User: The target is a winged helix family transcriptional regulator from Paenibacillus protaetiae.

Target sequence: MTLSIPERRMWKDKDEIILTPTEWTLVRLLMEREGLGVSRDEILSEVWGRFYVGDLKVVDVNIRRIRQKIEDNPSDPQIIETVWGYGYRWKRSAP

Starting nanobody, numbered sequentially: EVQLVESGGGVVQPGGSLRLSCVASRIVDDDSITAWYRQTPGNQRDWLATISYSGSTKYADSVKGRFTVSRDNAKNTVYLQMNSLRPEDTALYYCRDLIDGYWGQGTLVTVSS

Computed backbone of the complex, before any changes:
């Protein structure tokens, strides 16, 4: 996975992955914290705003849609892991 | 990929009413969640109200009872009915697609005595 932060663009190998504004911000957040779990509440605050009082559904829907774009098998994700009871994590790449 | 266009802003006296519209450029799906925000100069955009595709709503305490969000899915339109307007409601009003994160350009509401 390759990001261009100034251009807000992402590639998987040679293939550009087209992300929505929300998907981009979420991917950037998780990748910046690679290997660390980020709670659903922290994702909500960082992506939708600190004072937004809304449904956590927006987090889960976006993760599902990102997985559909970047995972080989979205039903068995290898890039964005669920941290059960907590949130999500960008899996650290194996050497 | 969706474009949002707000309309209905204007100048109104305290105690007056306005209805804002937010039209989406394409038919939205059943995941859709649309929100209204407002912004005054020098401040972050403040969340006001949210409506799901099915019509479920939530409101910020500051507008609860005065503002009502509604939608017409056949027209890809979300409305914000603003009643009992106060000078502190003066702001640039935005709609936002909460799922994908697209913003409209905003419509100005001025409440002036």
């Amino acid at each position: 996975m390759t990001l261009s932060i100034p251009e807000r663009r992402m590639w998987k190998d040679k293939d550009e992955i087209i992300l929505t504004p929300t998907e981009w911000t979420l991917v950037r957040l998780l990748m910046e914290r690679e290997g660390l779990g980020v709670s659903r509440d922290e994702i909500l605050s960082e992506v939708w705003g600190r004072f937004y009082v809304g449904d956590l559904k927006v987090v889960d829907v976006n993760i599902r849609r990102i997985r559909q774009k970047i995972e080989d098998n979205p039903s068995d994700p290898q890039i964005i892991e669920t941290v059960w009871g907590y949130g999500y994590r960008w899996k650290r790449s194996a050497p | 990929e969706v474009q949002l266009v707000e309309s209905g802003g204007g100048v109104v006296q305290p105690g007056g009413s306005l209805r804002l519209s937010c039209v989406a450029s394409r038919i939205v799906d059943d995941d859709s969640i649309t929100a209204w925000y407002r912004q005054t100069p020098g401040n972050q955009r403040d969340w006001l109200a949210t409506i799901s595709y099915s019509g479920s709503t939530k409101y910020a305490d500051s507008v609860k009872g005065r503002f009502t969000v509604s939608r017409d899915n056949a027209k890809n339109t979300v409305y914000l009915q603003m009643n009992s307007l106060r000078p502190e409601d003066t702001a640039l009003y935005y709609c936002r697609d909460l799922i994908d994160g697209y913003w409209g350009q905003g419509t100005l509401v001025t409440v002036s005595s």

Expert: All structures and binding outcomes here are computed predictions, with no measurements behind them.

User: The first trial changes the binder's isoleucine 99 to valine and tyrosine 102 to glutamine. Is the complex more or less stable?

Expert: Much less stable, by prediction. In CDR3, Ile99 rests against target Val58, Val61 and Arg65, and Tyr102 against target Thr20 and Pro21. Smaller side chains may cover these patches poorly, but the variant has no reliable pose to show it.

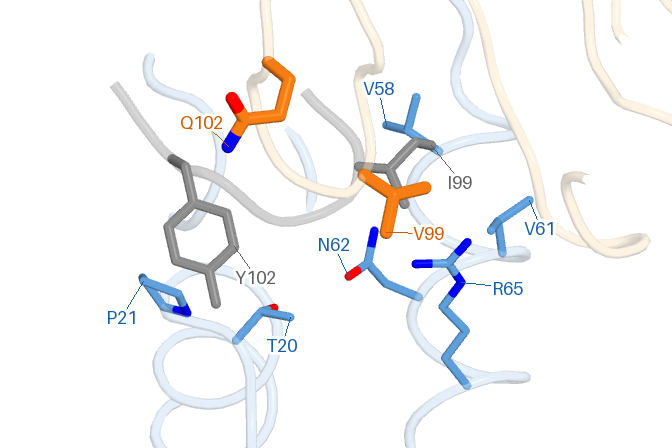
Isoleucine 99 to valine and tyrosine 102 to glutamine near target Val58 and Pro21, with old side chains gray, new ones orange and target residues blue. The close-ups each come from a single predicted structure, whose polar contacts are dashed; the description keeps to bonds found in a majority of the models.

User: Classify aspartate 29 to glutamate, arginine 96 to tryptophan and tyrosine 102 to arginine: enhancing, neutral or detrimental?

Expert: Strongly detrimental to predicted affinity. In the parent, Asp29 pairs with target Arg65, Arg96 grazes target Val47 and Trp48, and Tyr102 covers target Pro21. The variant's placement is uncertain, leaving the cause open.

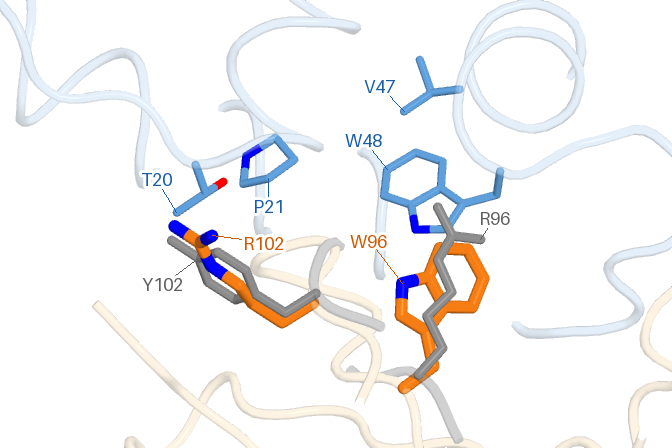
Tyrosine 102 to arginine and arginine 96 to tryptophan, near target Pro21 and Trp48.

User: Consider isoleucine 33 to tyrosine with isoleucine 99 to leucine. Does binding rise, fall or hold?

Expert: Predicted binding rises, making this the parent. Leu99 keeps isoleucine's contacts and adds a backbone hydrogen bond to target Thr22, while Tyr33 in CDR1 finds no lasting partner. The binder's framework gains a bond from Tyr37 to target Trp48's backbone and a salt bridge from Asp46 to target Arg50, though binder Asp31 loses its salt bridges. Neither substitution can be credited alone.

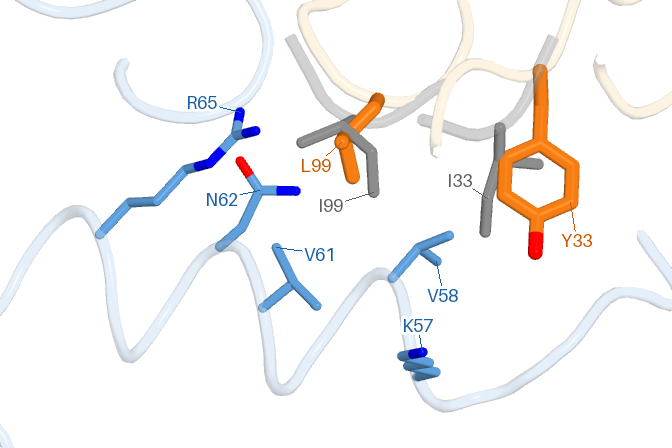
Isoleucine 99 to leucine and isoleucine 33 to tyrosine, near target Lys57, Val58 and Val61.

User: True or false: leucine 98 to isoleucine, leucine 99 to lysine and tyrosine 102 to phenylalanine would boost affinity.

Expert: False; predicted affinity drops sharply, with no dependable pose. The parent's Leu98 lies against target Trp48 and Tyr52, and Tyr102 against target Pro21. Lysine at 99 would bring positive charge to the target's valines and Arg65, a plausible mismatch.

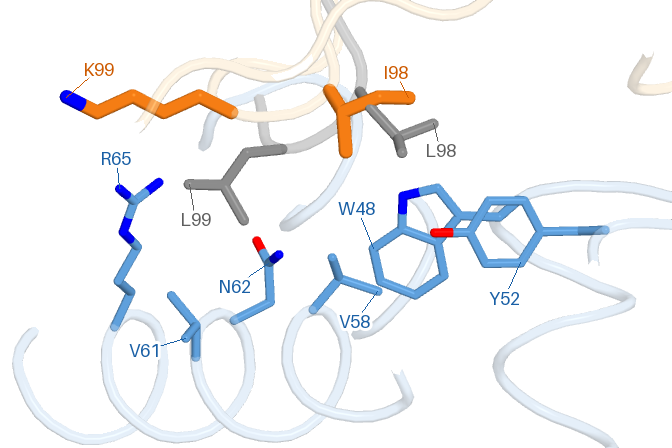
Leucine 98 to isoleucine and leucine 99 to lysine, overlaid on the parent's pose near target Trp48 and Arg65.

User: With aspartate 31 to glutamate and threonine 50 to tyrosine, is the complex more or less stable?

Expert: More stable in the prediction, and both substitutions carry forward. The longer Glu31 reaches target Arg65, where aspartate had no steady partner. In CDR2, Thr50 only brushed target Tyr52; Tyr50 lies against Tyr52 and Gly54 and hydrogen-bonds to target Asp55's backbone. Binder Tyr33 now bonds to Asp55 too.

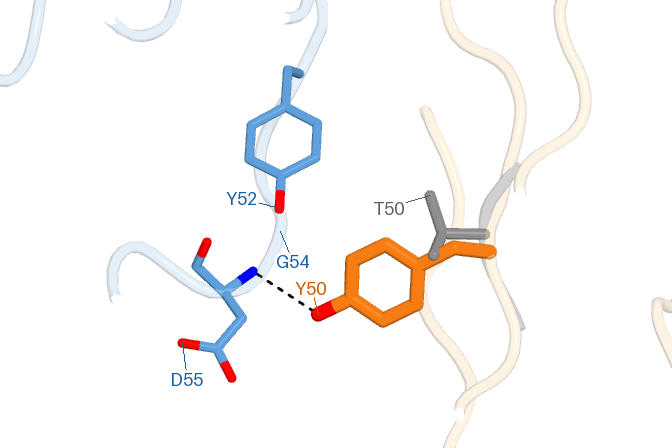
Threonine 50 to tyrosine, beside target Tyr52, Gly54 and Asp55.

User: How would you classify tyrosine 33 to isoleucine with leucine 98 to isoleucine?

Expert: Detrimental to predicted affinity. Ile98 keeps leucine's contacts, but Ile33 has no hydroxyl for target Asp55, and binder Tyr50 also loses its bond to that residue. Those losses probably explain the decline.

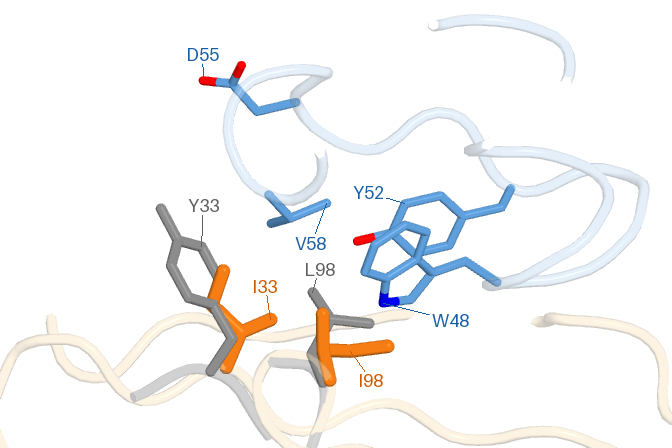
Leucine 98 to isoleucine and tyrosine 33 to isoleucine, near target Trp48 and Asp55.

User: Consider tyrosine 33 to arginine, tyrosine 50 to glycine and tyrosine 102 to aspartate. What happens to binding?

Expert: Predicted binding falls steeply, and no clear pose emerges. The rings that engage target Asp55, Tyr52 and Pro21 all disappear together, so their contributions cannot be separated.

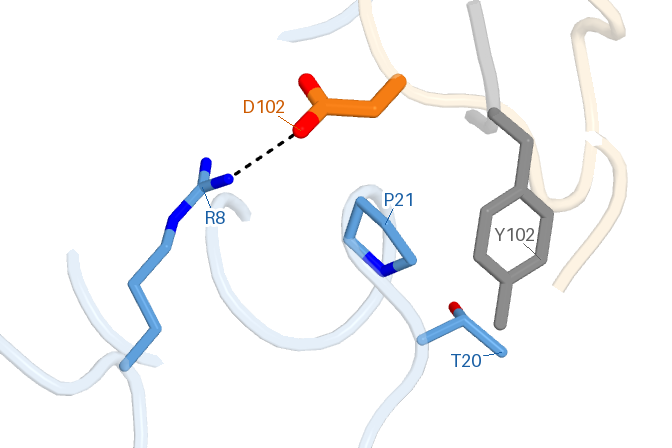
Tyrosine 102 to aspartate, near target Arg8, Thr20 and Pro21.

User: True or false: arginine 96 to proline with leucine 99 to histidine would strengthen binding.

Expert: False; predicted affinity is far lower. Pro96 loses arginine's hydrogen bond to target Val47's backbone. His99 bonds to target Arg65 but gives up leucine's contacts with target Thr22, Asn62 and Val58, and binder Glu31 loses its salt bridge. The new bond seems poor compensation.

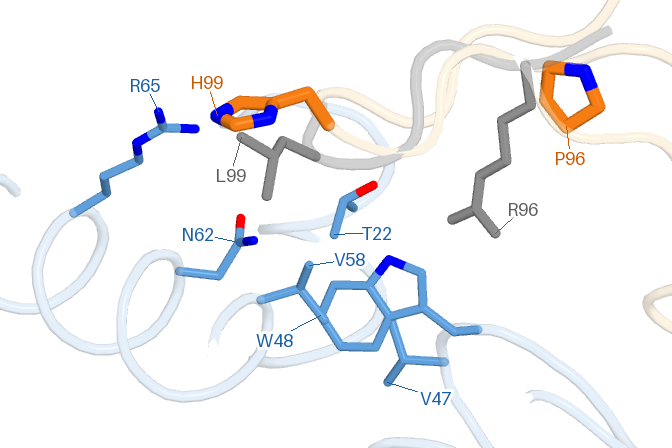
Leucine 99 to histidine and arginine 96 to proline, near target Val47, Val58 and Arg65.

User: Would tyrosine 50 to lysine, arginine 96 to tyrosine and leucine 99 to tryptophan make the complex more or less stable?

Expert: Far less stable, as modelled, with no trustworthy pose. The side chains bonding to the target backbone at Asp55 and Val47 are replaced, and tryptophan may be too bulky for leucine's place beside target Val58.

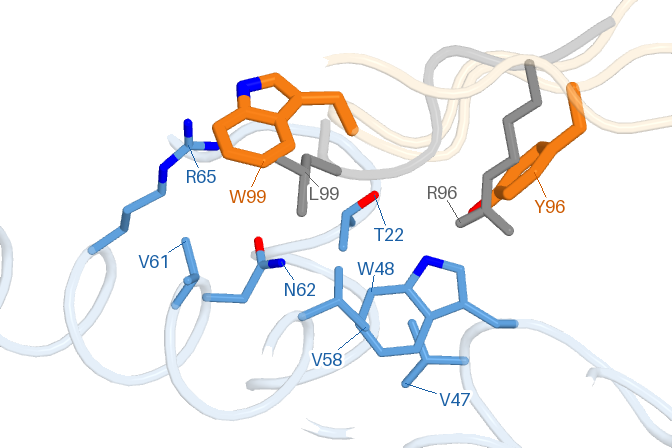
Leucine 99 to tryptophan and arginine 96 to tyrosine, near target Val47 and Val58.

User: Is tyrosine 50 to tryptophan, with leucine 98 to glutamate and leucine 99 to arginine, enhancing, neutral or detrimental?

Expert: Heavily detrimental in the prediction. Trp50 touches target Gly54 and Asp55 but loses the hydrogen bond and the contact with target Tyr52. Glu98 no longer packs against target Trp48, and Arg99 leaves target Val58 and sits near the like-charged Arg65. Charge appears ill-suited to these largely nonpolar sites.

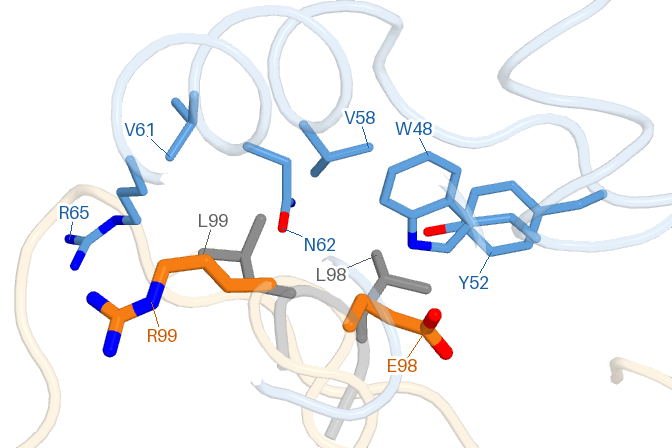
Leucine 99 to arginine and leucine 98 to glutamate, near target Trp48 and Arg65.

User: Consider tyrosine 50 to serine, leucine 99 to phenylalanine and tyrosine 102 to leucine. Is binding raised, lowered or preserved?

Expert: Greatly lowered, by prediction. Serine is probably too short to span target Tyr52 and Asp55 as Tyr50 does, and the side chains meeting target Val58 and Pro21 change shape. Without a credible pose, these remain guesses.

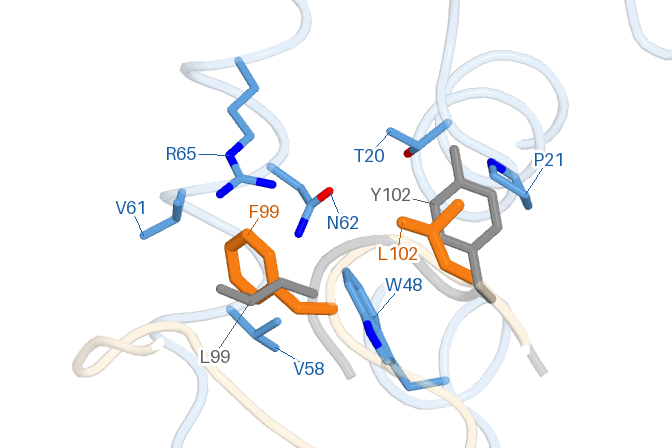
Leucine 99 to phenylalanine and tyrosine 102 to leucine, near target Val58 and Pro21.

User: True or false: valine 28 to phenylalanine, aspartate 30 to glutamate and leucine 99 to isoleucine would boost affinity.

Expert: True; predicted affinity goes up, and this becomes the parent. Ile99 keeps the backbone bonds to target Thr22 and Asn62 and touches target Val61 as well as Val58. That fuller packing may help, though indirect effects from binder positions 28 and 30, which make no steady contact before or after, remain possible.

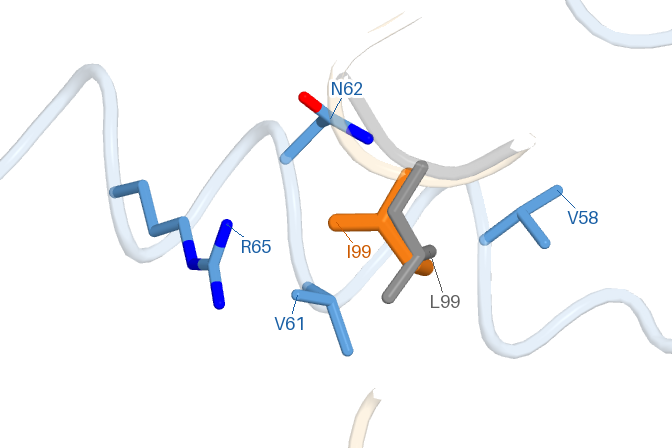
Leucine 99 to isoleucine, beside target Val58, Val61 and Asn62.

User: With glutamate 31 to methionine, leucine 98 to tyrosine and tyrosine 102 to serine, is the complex more or less stable?

Expert: Much less stable in the model, which finds no convincing pose. Methionine cannot make Glu31's salt bridges with target Arg64 and Arg65. Tyrosine may crowd target Trp48, and serine offers target Pro21 little surface.

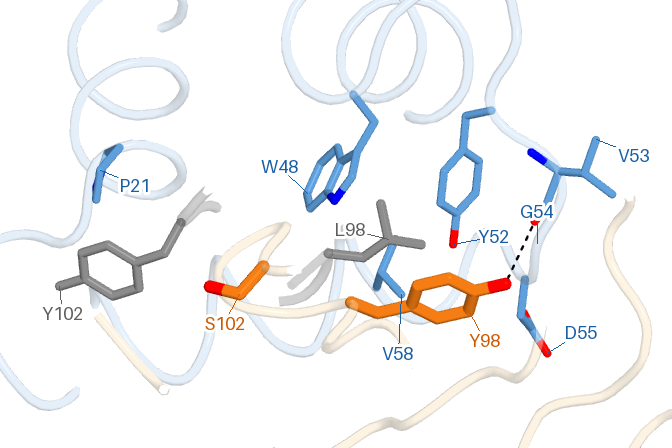
Leucine 98 to tyrosine and tyrosine 102 to serine, near target Trp48 and Pro21.

User: Classify tyrosine 59 to histidine with leucine 98 to asparagine.

Expert: Severely detrimental to predicted affinity. His59 loses a faint touch on target Val53, and binder Arg96 loses its bond to target Val47. Asn98 retains leucine's contacts with target Trp48, though a polar amide may suit that ring less. The contacts hardly explain so large a drop.

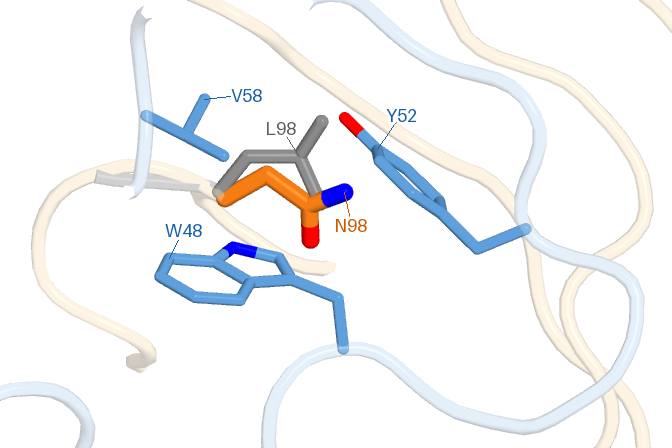
Leucine 98 to asparagine, beside target Trp48, Tyr52 and Val58.

User: Consider tyrosine 50 to isoleucine with tyrosine 102 to glutamine. Does binding rise, fall or hold?

Expert: It is predicted to fall a long way. Gln102 still touches target Pro21, but Ile50 reaches only target Tyr52, losing Gly54 and Asp55. Binder Tyr37 and Arg96 also lose their bonds to the target backbone, suggesting a wider loosening.

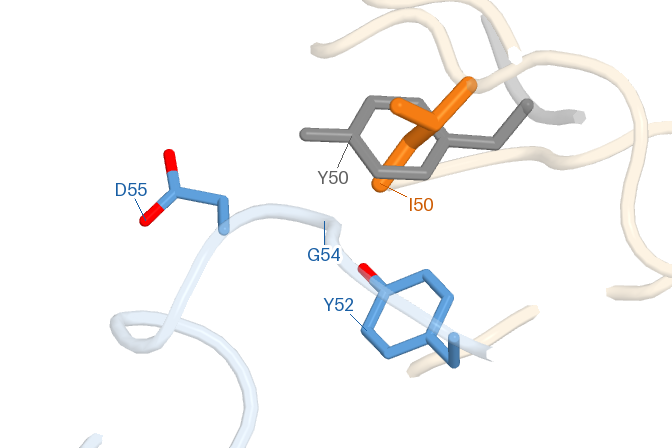
Tyrosine 50 to isoleucine, beside target Tyr52, Gly54 and Asp55.

User: True or false: tyrosine 33 to isoleucine, tyrosine 50 to threonine and aspartate 100 to asparagine would improve affinity.

Expert: False; predicted affinity goes down. Both tyrosine hydrogen bonds to target Asp55 vanish, and Thr50 only skims the target's loop. Asn100 stays against target Thr20 and Thr22, but the salt bridge to target Arg65 becomes a hydrogen bond, probably a weaker link.

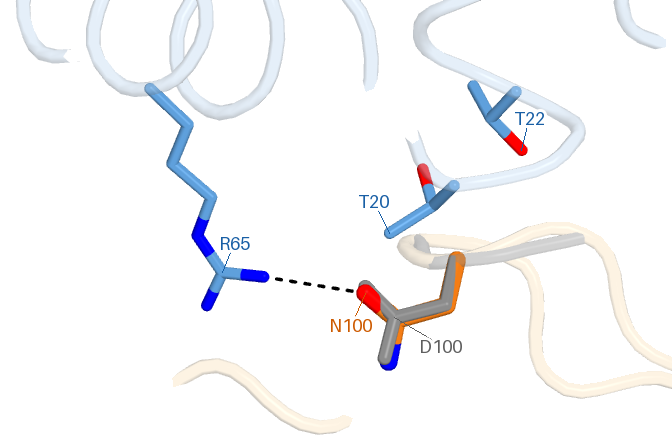
Aspartate 100 to asparagine, beside target Thr20, Thr22 and Arg65.

User: Would isoleucine 99 to arginine with tyrosine 102 to serine leave the complex more or less stable?

Expert: Far less stable, by prediction, and the pose is unresolved. Arginine would put charge where Ile99 meets target Val58 and Val61, while serine removes the ring covering target Pro21.

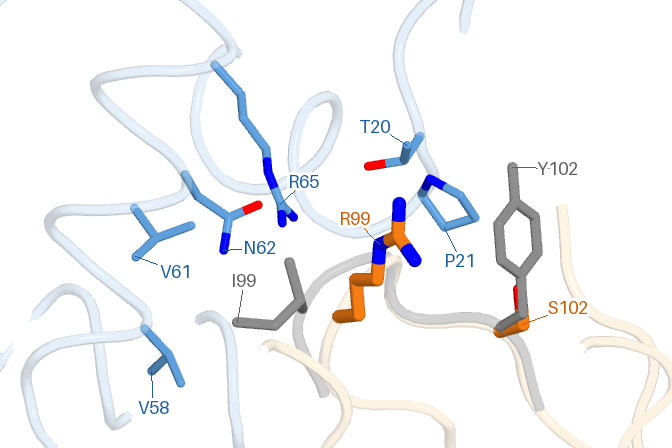
Isoleucine 99 to arginine and tyrosine 102 to serine, near target Val58, Arg65 and Pro21.

User: Which design comes out best, and what does this target want?

Expert: The best carries Phe28, Glu30, Glu31, Tyr33 and Tyr50, with Ile99 restored. It is predicted to bind far better than the start, with a confidently modelled interface.

Final sequence: EVQLVESGGGVVQPGGSLRLSCVASRIFDEESYTAWYRQTPGNQRDWLAYISYSGSTKYADSVKGRFTVSRDNAKNTVYLQMNSLRPEDTALYYCRDLIDGYWGQGTLVTVSS

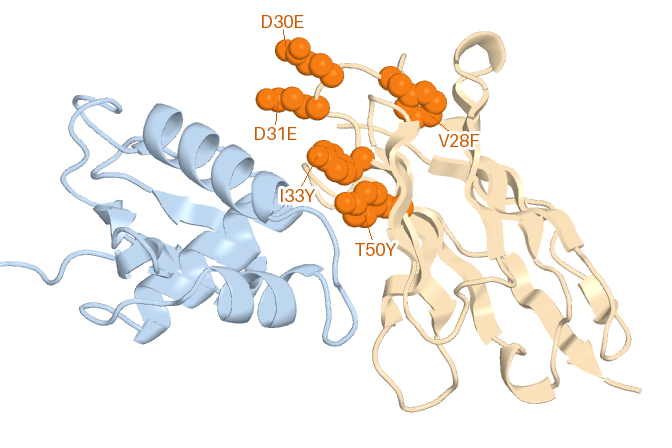
The final complex, target pale blue and binder pale orange, with side chains that differ from the start as orange spheres.

The predictions favor a nonpolar center in CDR3: Leu98 against target Trp48, and isoleucine or leucine at 99 against the target's helical valines, with backbone bonds to target Trp48, Thr22 and Asn62. Around it they favor acidic Glu31 and Asp100 facing the target's Arg64 and Arg65 patch, Tyr33 and Tyr50 bonding to target Asp55, and Tyr102 on target Pro21. Binder Tyr37 and Arg96 hold the target backbone, while framework Asp46 and Trp47 cover the target's loop from Arg50 to Val53.

They disfavor charged, polar or aromatic side chains at 98 and 99, and replacing the tyrosines at 33, 50 and 102. Every trial combines substitutions, so each single preference is an inference.